# Reshaping a nanobody paratope on a copper chaperone

The target is the cytochrome c oxidase copper chaperone from Cunninghamellaceae, a small protein of the family that carries copper for assembly of the respiratory enzyme. The binder is a nanobody.

Target sequence: MTDSVKTTSTHSGELPIGKDGKPLKPCCACPETKKVRDQCIFDKGEEHCQGLIDAHLKCMRDLGFKI

Starting binder sequence: QVQLVESGGGLVQAGDSLRLSCAASGRTSRIKSMAWFRQAPGKEREFVAAINLSDGSTYYADSVRGRFTISKDNAKNTVNLRMNSLKSEDTAIYYCAASLVSRLEYLPLDTFVFYWGQGTQVTVSS

Predicted structure:
């Protein structure tokens, strides 16, 4: 099963479509990278967590979010 | 933890102005940015505006650019949203949001929102 979804925007904001045919929600996508990113930021602050921030952003981009 | 308290919502007429405020309290020392989102009935929550609390830089959704202004109170972790030229499509619950990261370009997708307020209703009658 693929995690890839089609992304389409005539303006800016159309969300990628998930496996169930519904738009993926940015708050909730990539939960594992989000969890480890958040824990790092809570523990150490943004400036010490760039690698985990970048990993979460990569996961989001791989799903089709425009970031 | 951090609590966000919105105020200033209400019922107004199209063309009116309204000012929302959001005060952050609790362990606020790591908050790097704050934002407003809104959710109209039956729609997804959408980004409105954000501000970097250190340098004051701002970022706006296209739908509100030129009409809304986000600003911060220099003395506090408090942000304001001045809404001018209100339209019926601005009717929504407005949520204050806070982030522990400074990168405003990512806030529109809300994956960097760490704290949410309970929301304040803005209703614009035509």
């Amino acid at each position: 099963m693929t995690d890839s979804v089609k992304t389409t925007s005539t303006h800016s904001g159309e969300l990628p479509i998930g496996k169930d045919g519904k738009p993926l929600k940015p708050c909730c996508a990539c939960p594992e990278t989000k969890k480890v990113r958040d824990q790092c930021i809570f523990d150490k602050g943004e400036e010490h967590c760039q690698g985990l921030i970048d990993a979460h952003l990569k996961c989001m981009r791989d799903l089709g979010f425009k970031i | 933890q951090v609590q966000l308290v919105e105020s200033g919502g209400g019922l107004v007429q199209a063309g009116d102005s309204l000012r929302l405020s959001c005060a952050a309290s609790g362990r606020t020392s790591r908050i790097k940015s704050m934002a407003w989102f809104r959710q109209a009935p039956g729609k997804e929550r959408e980004f409105v505006a954000a501000i970097n609390l250190s340098d004051g830089s701002t970022y706006y959704a296209d739908s509100v650019r030129g009409r809304f202004t986000i600003s911060k109170d220099n003395a506090k972790n408090t942000v304001n949203l001045r809404m001018n030229s209100l339209k019926s499509e601005d009717t929504a619950i407005y949520y204050c949001a806070a982030s522990l990261v400074s990168r405003l370009e990512y806030l529109p997708l809300d994956t960097f929102v760490f704290y949410w307020g309970q929301g304040t209703q803005v209703t614009v009658s035509s």

Nothing here comes from the bench: every structure and every binding outcome is a model's output. Residues are numbered sequentially along each chain as shown.

The site on the target is largely helical. Arg37, Asp38, Ile41 and Phe42 lie on helix, as do Ile53, His56, Leu57 and Met60, while Pro26, Cys27, Glu46 and Ile67 lie in loops. It therefore mixes greasy surface with charge of both signs.

In the starting design, the binder's CDR3 does most of the work. Its Leu100 and Phe114 lie against target Ile41 and Phe42, Phe112 sits among Arg37, Ile53 and Leu57, and Thr111 bonds with several target residues around Pro26, Arg37 and His56. From CDR1, binder Arg30 hydrogen-bonds to the backbone of Ile41 and Phe42, and Lys32 forms a salt bridge with Glu47.

Each candidate below is built on the incumbent, the best design so far, and compared with it.

## 1. Leu100Trp and Phe114Gln

This candidate makes two substitutions in CDR3, Leu100Trp and Phe114Gln, and is predicted to bind better than the starting design. Leu100 rests on target Ile41 and Phe42; Trp100 keeps both and adds Asp38. Phe114 covers Asp38, Ile41 and Phe42, whereas Gln114 hydrogen-bonds to Asp38. The binder also resettles: Tyr106 gains a hydrogen bond to Gln50, while Arg30 loses its bond to the Ile41 backbone and Leu109 leaves Pro26. A plausible reading is that one broad aromatic covers the greasy patch, freeing position 114 to meet a charged residue with a polar group. The pair is not separated here, so neither change earns the credit alone. Both carry forward.

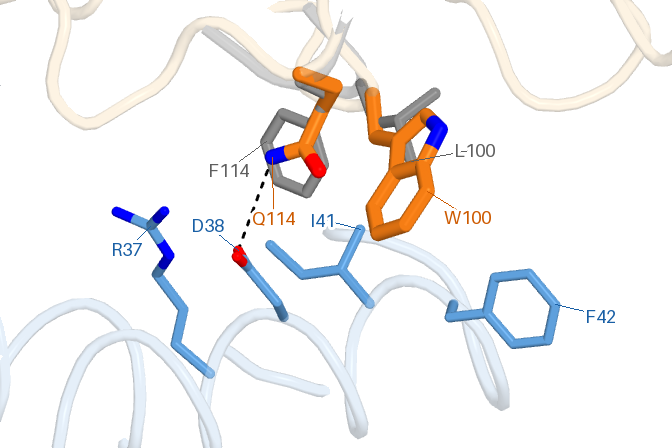
Leu100Trp and Phe114Gln near target Arg37, Asp38, Ile41 and Phe42, with the old side chains gray, the new ones orange and the target's residues blue. Dashes in these pictures mark polar contacts in a single prediction; only those that persist from model to model count as bonds in the text.

## 2. Tyr59Phe

The substitution is Tyr59Phe, in CDR2, and predicted binding is essentially unchanged. Tyr59 lies against target Thr8; Phe59, which differs only by lacking the hydroxyl, has no lasting contact with the target. Since losing that contact costs nothing noticeable, it probably contributes little. The incumbent stays, with Tyr59.

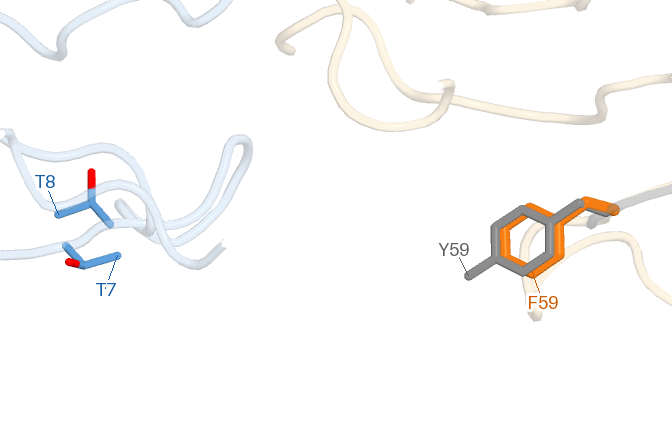
Tyr59Phe, with target Thr7 and Thr8.

## 3. Arg30Glu

Here CDR1 changes by a single substitution, Arg30Glu, and the candidate scores below the incumbent. Arg30 lies against target Phe42 and its side chain hydrogen-bonds to that residue's backbone. Glu30 keeps only a marginal touch on Phe42, and the bond is gone. The reversal of charge may also hurt, because Asp43 is the next residue along the target. Arg30 is retained.

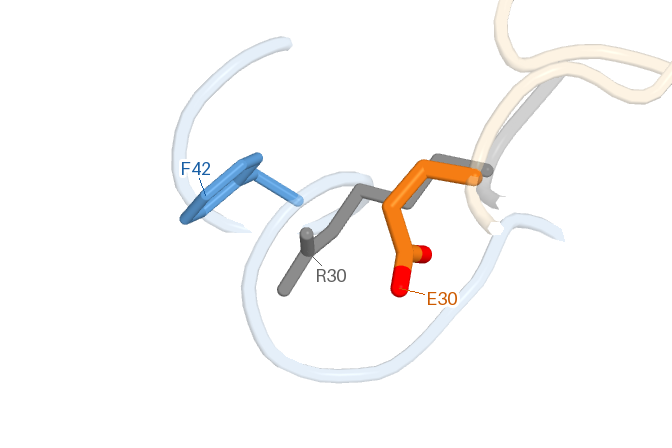
Arg30Glu beside target Phe42.

## 4. Arg103Tyr and Thr111Trp

Two CDR3 substitutions arrive together, Arg103Tyr and Thr111Trp, and predicted affinity is far lower. In the incumbent, Arg103 makes only slight contact with target Glu46 and Gln50. Thr111 is much busier: its side chain bonds to the Pro26 backbone and to His56, its own backbone bonds to Arg37, and it lies against Met60. For the candidate, the model finds no placement it can trust, so there are no new contacts to interpret. Tryptophan is far larger than threonine, and crowding at 111 is a reasonable suspicion, though the pair leaves it unproven. Neither change is kept.

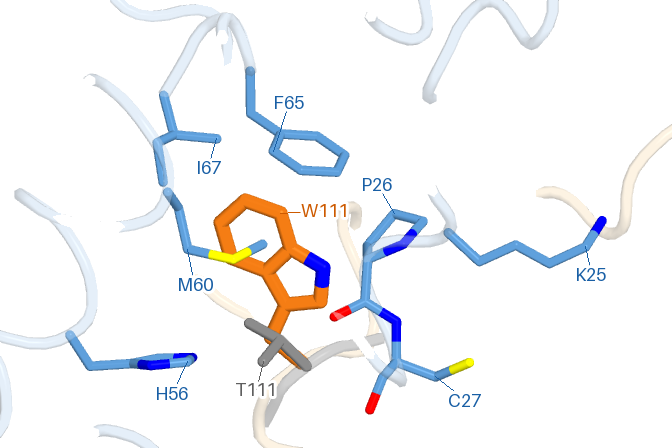
Thr111Trp laid onto the earlier design's pose, with target Lys25, Pro26, Cys27, His56, Met60, Phe65 and Ile67.

## 5. Tyr106Thr and Leu109Phe

With Tyr106Thr and Leu109Phe, both in CDR3, the candidate comes out level with the incumbent. Tyr106 hydrogen-bonds to target Gln50 and rests on Ile53; Thr106 gives up both and touches Ile67 instead. Leu109 meets only Ile67, while Phe109 spreads over Pro26, Phe65, Lys66 and Ile67. The binder shifts, and Arg103 picks up a salt bridge with Asp54. Perhaps the larger hydrophobic surface at 109 offsets what is lost at 106, but the two effects cannot be told apart. The incumbent is left as it is.

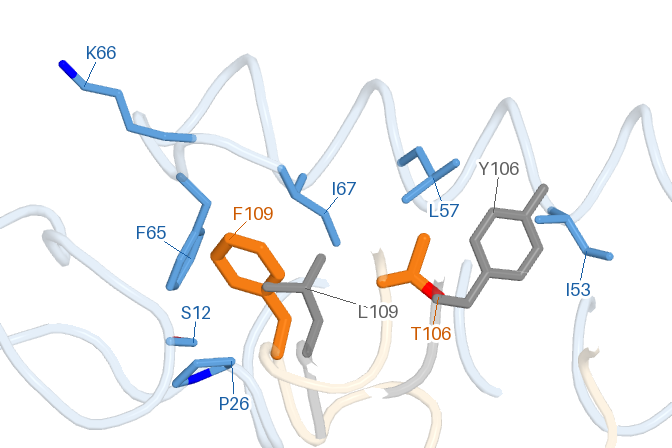
Tyr106Thr and Leu109Phe, with target Ser12, Pro26, Ile53, Leu57, Phe65, Lys66 and Ile67.

## 6. Trp100Leu and Pro108Val

The next candidate combines Trp100Leu with Pro108Val, both in CDR3, and is inferior by the score. Trp100 covers target Asp38, Ile41 and Phe42; Leu100 keeps the two hydrophobic residues but loses Asp38. At 108, Pro grazes Thr10 and Val grazes Thr8, so little changes there. The smaller surface of leucine is the likelier cause, although the second substitution prevents a clean verdict. Trp100 and Pro108 remain.

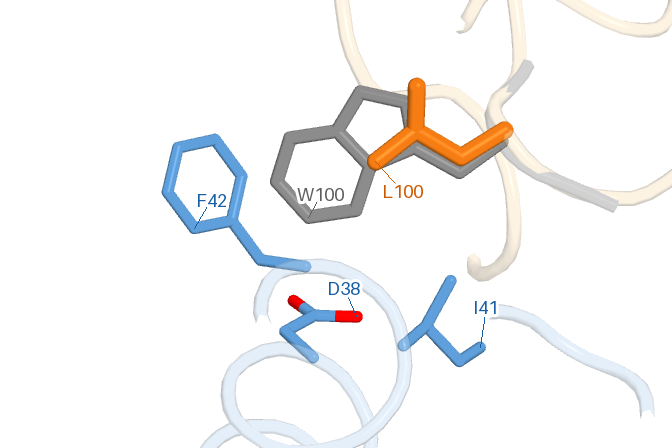
Trp100Leu, with target Asp38, Ile41 and Phe42.

## 7. Ser102Pro and Tyr106Leu

Ser102Pro and Tyr106Leu, again in CDR3, are tried together, and the model expects weaker binding. Ser102 bonds to target Glu46 through both its backbone and its side chain; Pro102 merely rests against that residue. Tyr106 loses its bond to Gln50 and its contact with Ile53, and Leu106 only brushes Leu57. The binder moves, Val101 comes away from Glu46, and Arg30 exchanges its packing on Phe42 for Gly45 and backbone bonds to Ile41 and Asp43. Those gains evidently do not compensate. Both replacements are nonpolar, which fits the loss of polar contacts, but their shares are unknown. The incumbent holds.

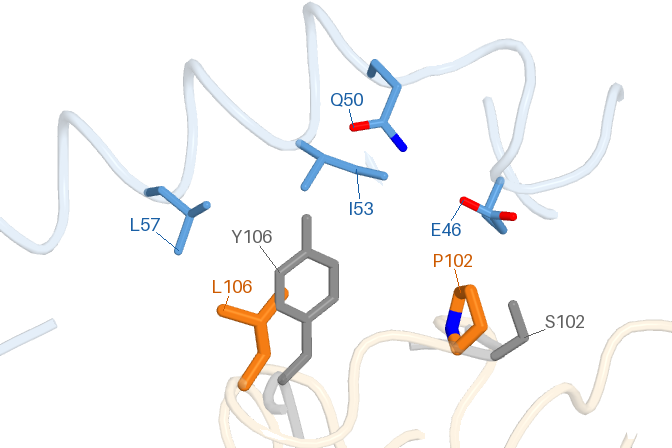
Ser102Pro and Tyr106Leu, with target Glu46, Gln50, Ile53 and Leu57.

## 8. Asp110Glu

Asp110Glu, a lone CDR3 substitution that keeps the charge and lengthens the side chain, is superior by the score. The contacts do not explain why. Asp110 hydrogen-bonds to the backbone of target Cys27, while Glu110 loses that bond and only skims Pro26. Glu110 nevertheless joins the incumbent.

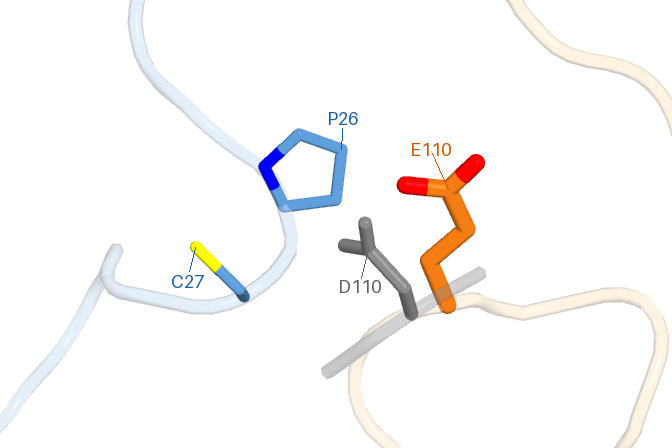
Asp110Glu, with target Pro26 and Cys27.

## 9. Arg103Tyr and Thr111Trp, on the new incumbent

The pair Arg103Tyr and Thr111Trp returns, now alongside Glu110, and again the candidate scores far below the incumbent. Arg103 is better engaged than before: it packs against target Glu46, bonds to it through its backbone, and hydrogen-bonds to Gln50. Thr111 still holds Pro26, Arg37, His56 and Met60. Once more the model offers no dependable pose for the replacements. The repeat agrees with a space at 111 too small for tryptophan, but still does not isolate it. Arg103 and Thr111 stay.

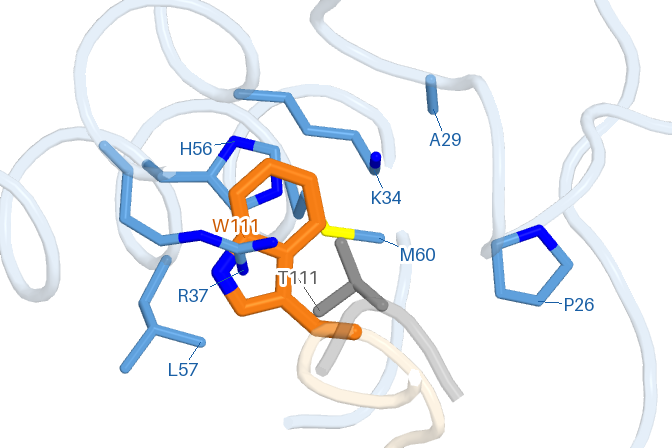
Thr111Trp laid onto the earlier design's pose, with target Pro26, Ala29, Lys34, Arg37, His56, Leu57 and Met60.

## 10. Ile31Val and Glu110Gly

One substitution in CDR1, Ile31Val, accompanies one in CDR3, Glu110Gly, and predicted binding barely moves. Neither Ile31 nor Val31 has a steady contact with the target. Glu110 skims target Pro26, and Gly110 does little more against Pro26 and Cys27. Nearby, Arg103 loses its backbone bond to Glu46 and its bond to Gln50, yet the score hardly responds. With so little direct contact at either position, a small effect is unsurprising. Ile31 and Glu110 are kept.

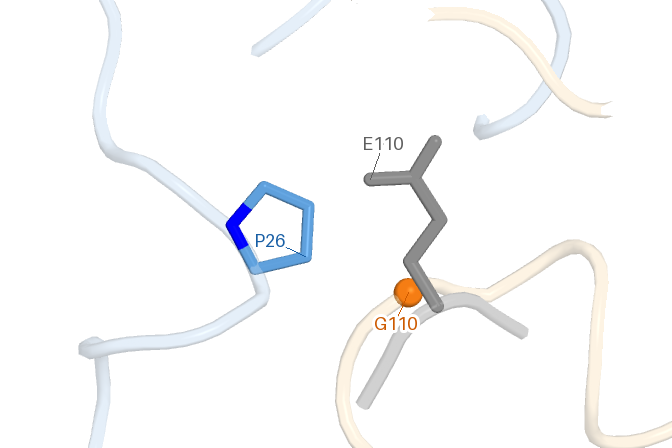
Glu110Gly, with target Pro26.

## 11. Ser102Val and Glu105Arg

In this CDR3 pair, Ser102Val and Glu105Arg, predicted binding is improved. Val102 gives up the serine side chain's bond to target Glu46 but keeps the backbone bond. Neither Glu105 nor Arg105 steadily touches the target. Arg103 exchanges its backbone bond to Glu46 for a salt bridge with the same residue. Replacing a negative charge with a positive one at 105 could suit a target surface that presents Glu46, though this is only an inference, and the pair cannot be divided. Both substitutions enter the incumbent.

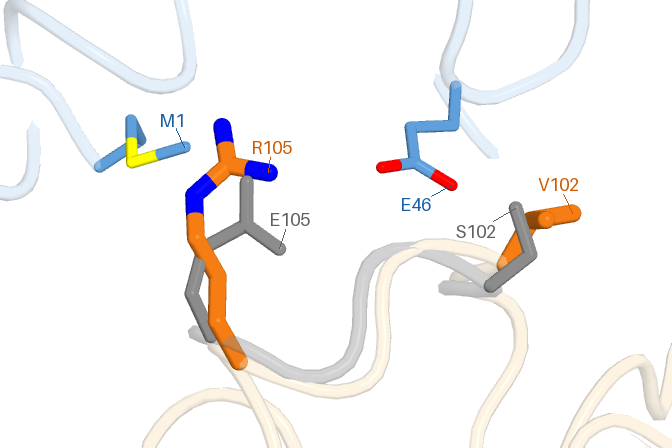
Ser102Val and Glu105Arg, with target Met1 and Glu46.

## 12. Trp100His

A single substitution, Trp100His, is predicted to bind worse. Trp100 covers target Asp38, Ile41 and Phe42, but His100 only grazes Ile41 and Phe42 and loses Asp38. Arg103 regains a backbone bond to Glu46, without rescuing the score. Histidine is aromatic yet smaller and more polar, probably a poorer match for this greasy patch. Trp100 stays.

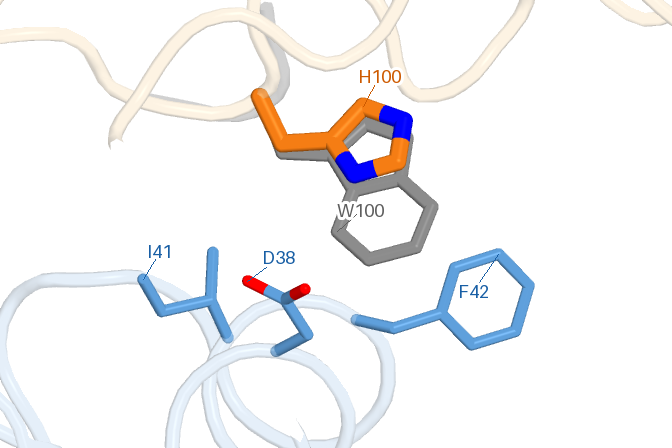
Trp100His, with target Asp38, Ile41 and Phe42.

## 13. Tyr106Arg

Tyr106Arg stands alone in this candidate, and predicted affinity drops sharply. Tyr106 bonds to target Gln50 and rests on Ile53; Arg106 has no steady contact. Other losses follow: the Val102 backbone bond to Glu46, Arg103's packing on Glu46 and Leu109's contact with Ile67. New contacts from Val101 to Ile41, Pro108 to Ile67 and Glu110 to Cys27 do not make up for them. A charged side chain is probably a poor substitute for one that was partly resting on a hydrophobic residue. Tyr106 is retained.

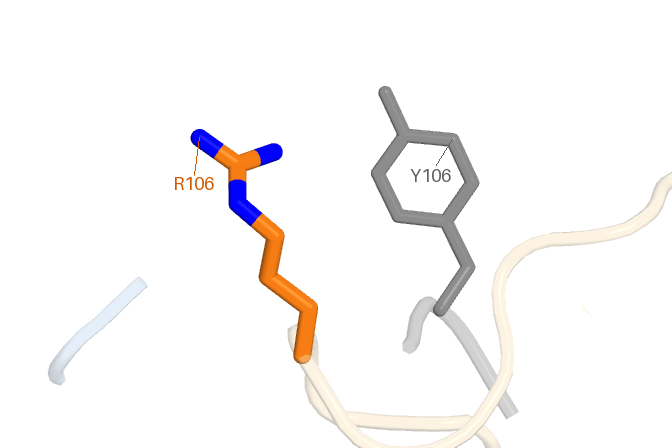
Tyr106Arg, with the old binder laid onto the new pose and no target residue close enough to be drawn.

## 14. Thr111Tyr

This time position 111 is tested by itself, with Thr111Tyr, and the candidate is far inferior by the score. Thr111 bonds to target Arg37 through its backbone and to His56 through its side chain, and it lies against Met60. With Tyr111 the model reaches no trustworthy pose. Tyrosine also carries a hydroxyl, so size is the likelier problem, in keeping with the tryptophan candidates. Thr111 remains.

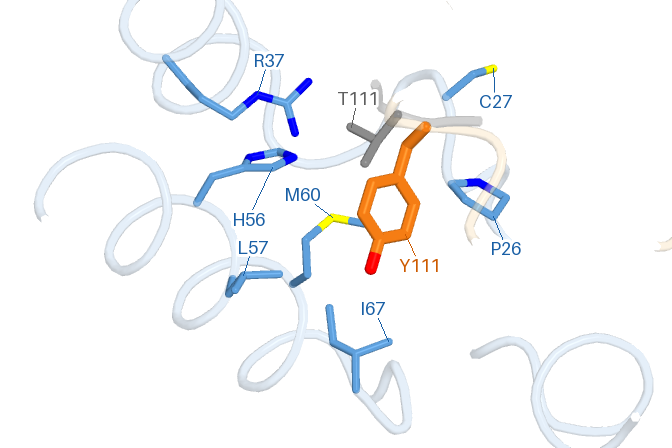
Thr111Tyr, with target Pro26, Cys27, Arg37, His56, Leu57, Met60 and Ile67.

## 15. Leu109Ser and Phe112Ser

Leu109Ser and Phe112Ser change two hydrophobic CDR3 positions at once, and much weaker binding is predicted. Leu109 covers target Ile67, and Phe112 sits among Arg37, Ile53 and Leu57. The serine version yields no reliable pose. Small polar side chains cannot replace that hydrophobic surface, which probably matters, though how much each position contributes is open. The incumbent is unchanged.

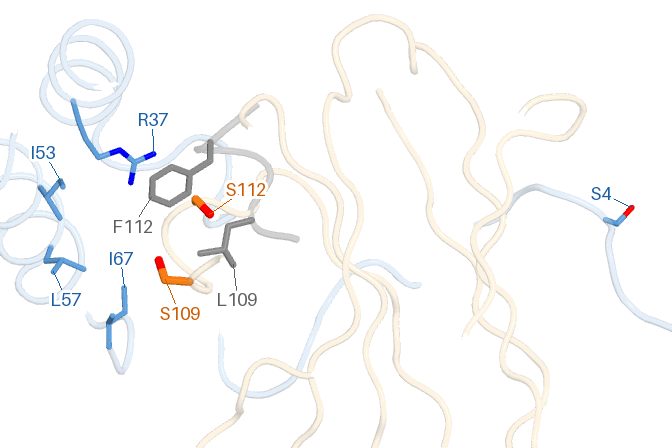
Leu109Ser and Phe112Ser, with target Ser4, Arg37, Ile53, Leu57 and Ile67.

## 16. Trp100Phe and Phe112Asn

Trp100Phe and Phe112Asn are introduced together, and the candidate is predicted to bind far worse. Trp100 holds target Asp38, Ile41 and Phe42, while Phe112 holds Arg37, Ile53 and Leu57; no credible pose emerges for the replacements. Putting a polar side chain at 112 is the more drastic change and the likelier culprit, but the pair does not prove it. Both original residues stay.

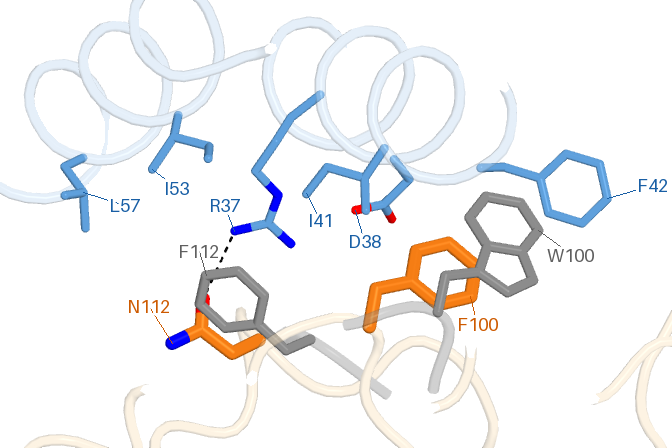
Trp100Phe and Phe112Asn, with target Arg37, Asp38, Ile41, Phe42, Ile53 and Leu57.

## 17. Val101Phe and Arg103Asn

The substitutions Val101Phe and Arg103Asn leave predicted binding reduced. Val101 touches only target Glu46, whereas Phe101 reaches Arg37, Ile41, Glu46 and Ile53. Arg103 has a salt bridge with Glu46 and a bond to Gln50; neutral Asn103 barely meets Glu46. Glu110 gains Cys27, but Gln114 loses its bond to Asp38. Losing the charge pairing may outweigh the added aromatic contact, though the pair leaves this unsettled. Neither change is adopted.

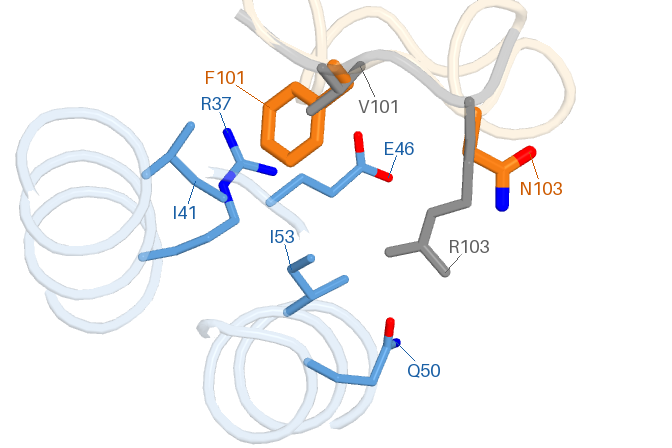
Val101Phe and Arg103Asn, with target Arg37, Ile41, Glu46, Gln50 and Ile53.

## The best design

The best design overall is the candidate that brought in Ser102Val and Glu105Arg. It also carries Leu100Trp, Phe114Gln and Asp110Glu, and it scores far above the starting design. The model is moderately confident in its interface.

Final binder sequence: QVQLVESGGGLVQAGDSLRLSCAASGRTSRIKSMAWFRQAPGKEREFVAAINLSDGSTYYADSVRGRFTISKDNAKNTVNLRMNSLKSEDTAIYYCAASWVVRLRYLPLETFVQYWGQGTQVTVSS

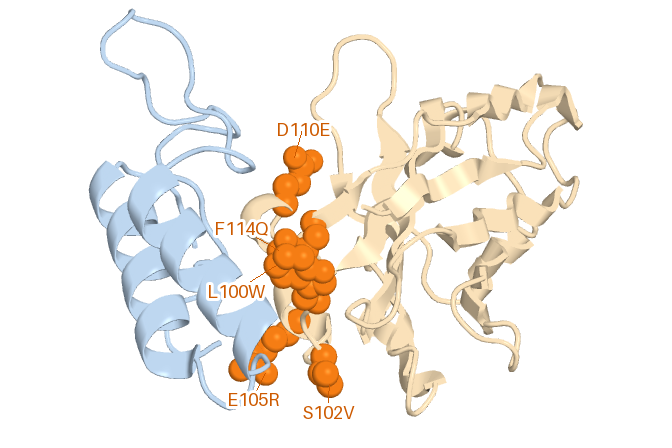
The whole final complex, with the target pale blue, the binder pale orange, and the side chains that differ from the start shown as orange spheres.

## What this target wants from a binder

The predictions favor a CDR3 that covers the target's hydrophobic patches and answers the charges between them. At 100, a large, nonpolar aromatic suits Ile41 and Phe42: tryptophan outscores histidine, and it also beats leucine, though only in paired tests. At 112, phenylalanine belongs among Arg37, Ile53 and Leu57; both polar replacements fare very badly, always with a partner change. Leucine at 109 covers Ile67, and phenylalanine may serve there too.

Position 111 calls for a small side chain. Thr111 bonds to Arg37 and His56, tyrosine alone ruins the prediction, and tryptophan fails in company. Tyr106, between Gln50 and Ile53, should not become arginine; threonine is tolerated only alongside Leu109Phe.

For charge, the predictions favor arginine at 30, beside Phe42, over glutamate. They also suggest keeping Arg103 near Glu46 and Gln50, though its replacements were never tested alone. Glutamine at 114 can bond to Asp38, and at 102 the backbone bond to Glu46 seems to matter more than the side chain's, with proline best avoided. Glutamate at 110 helps for reasons the contacts do not show. The main things to avoid are bulk at 111, polar side chains at 112 and an acidic one at 30.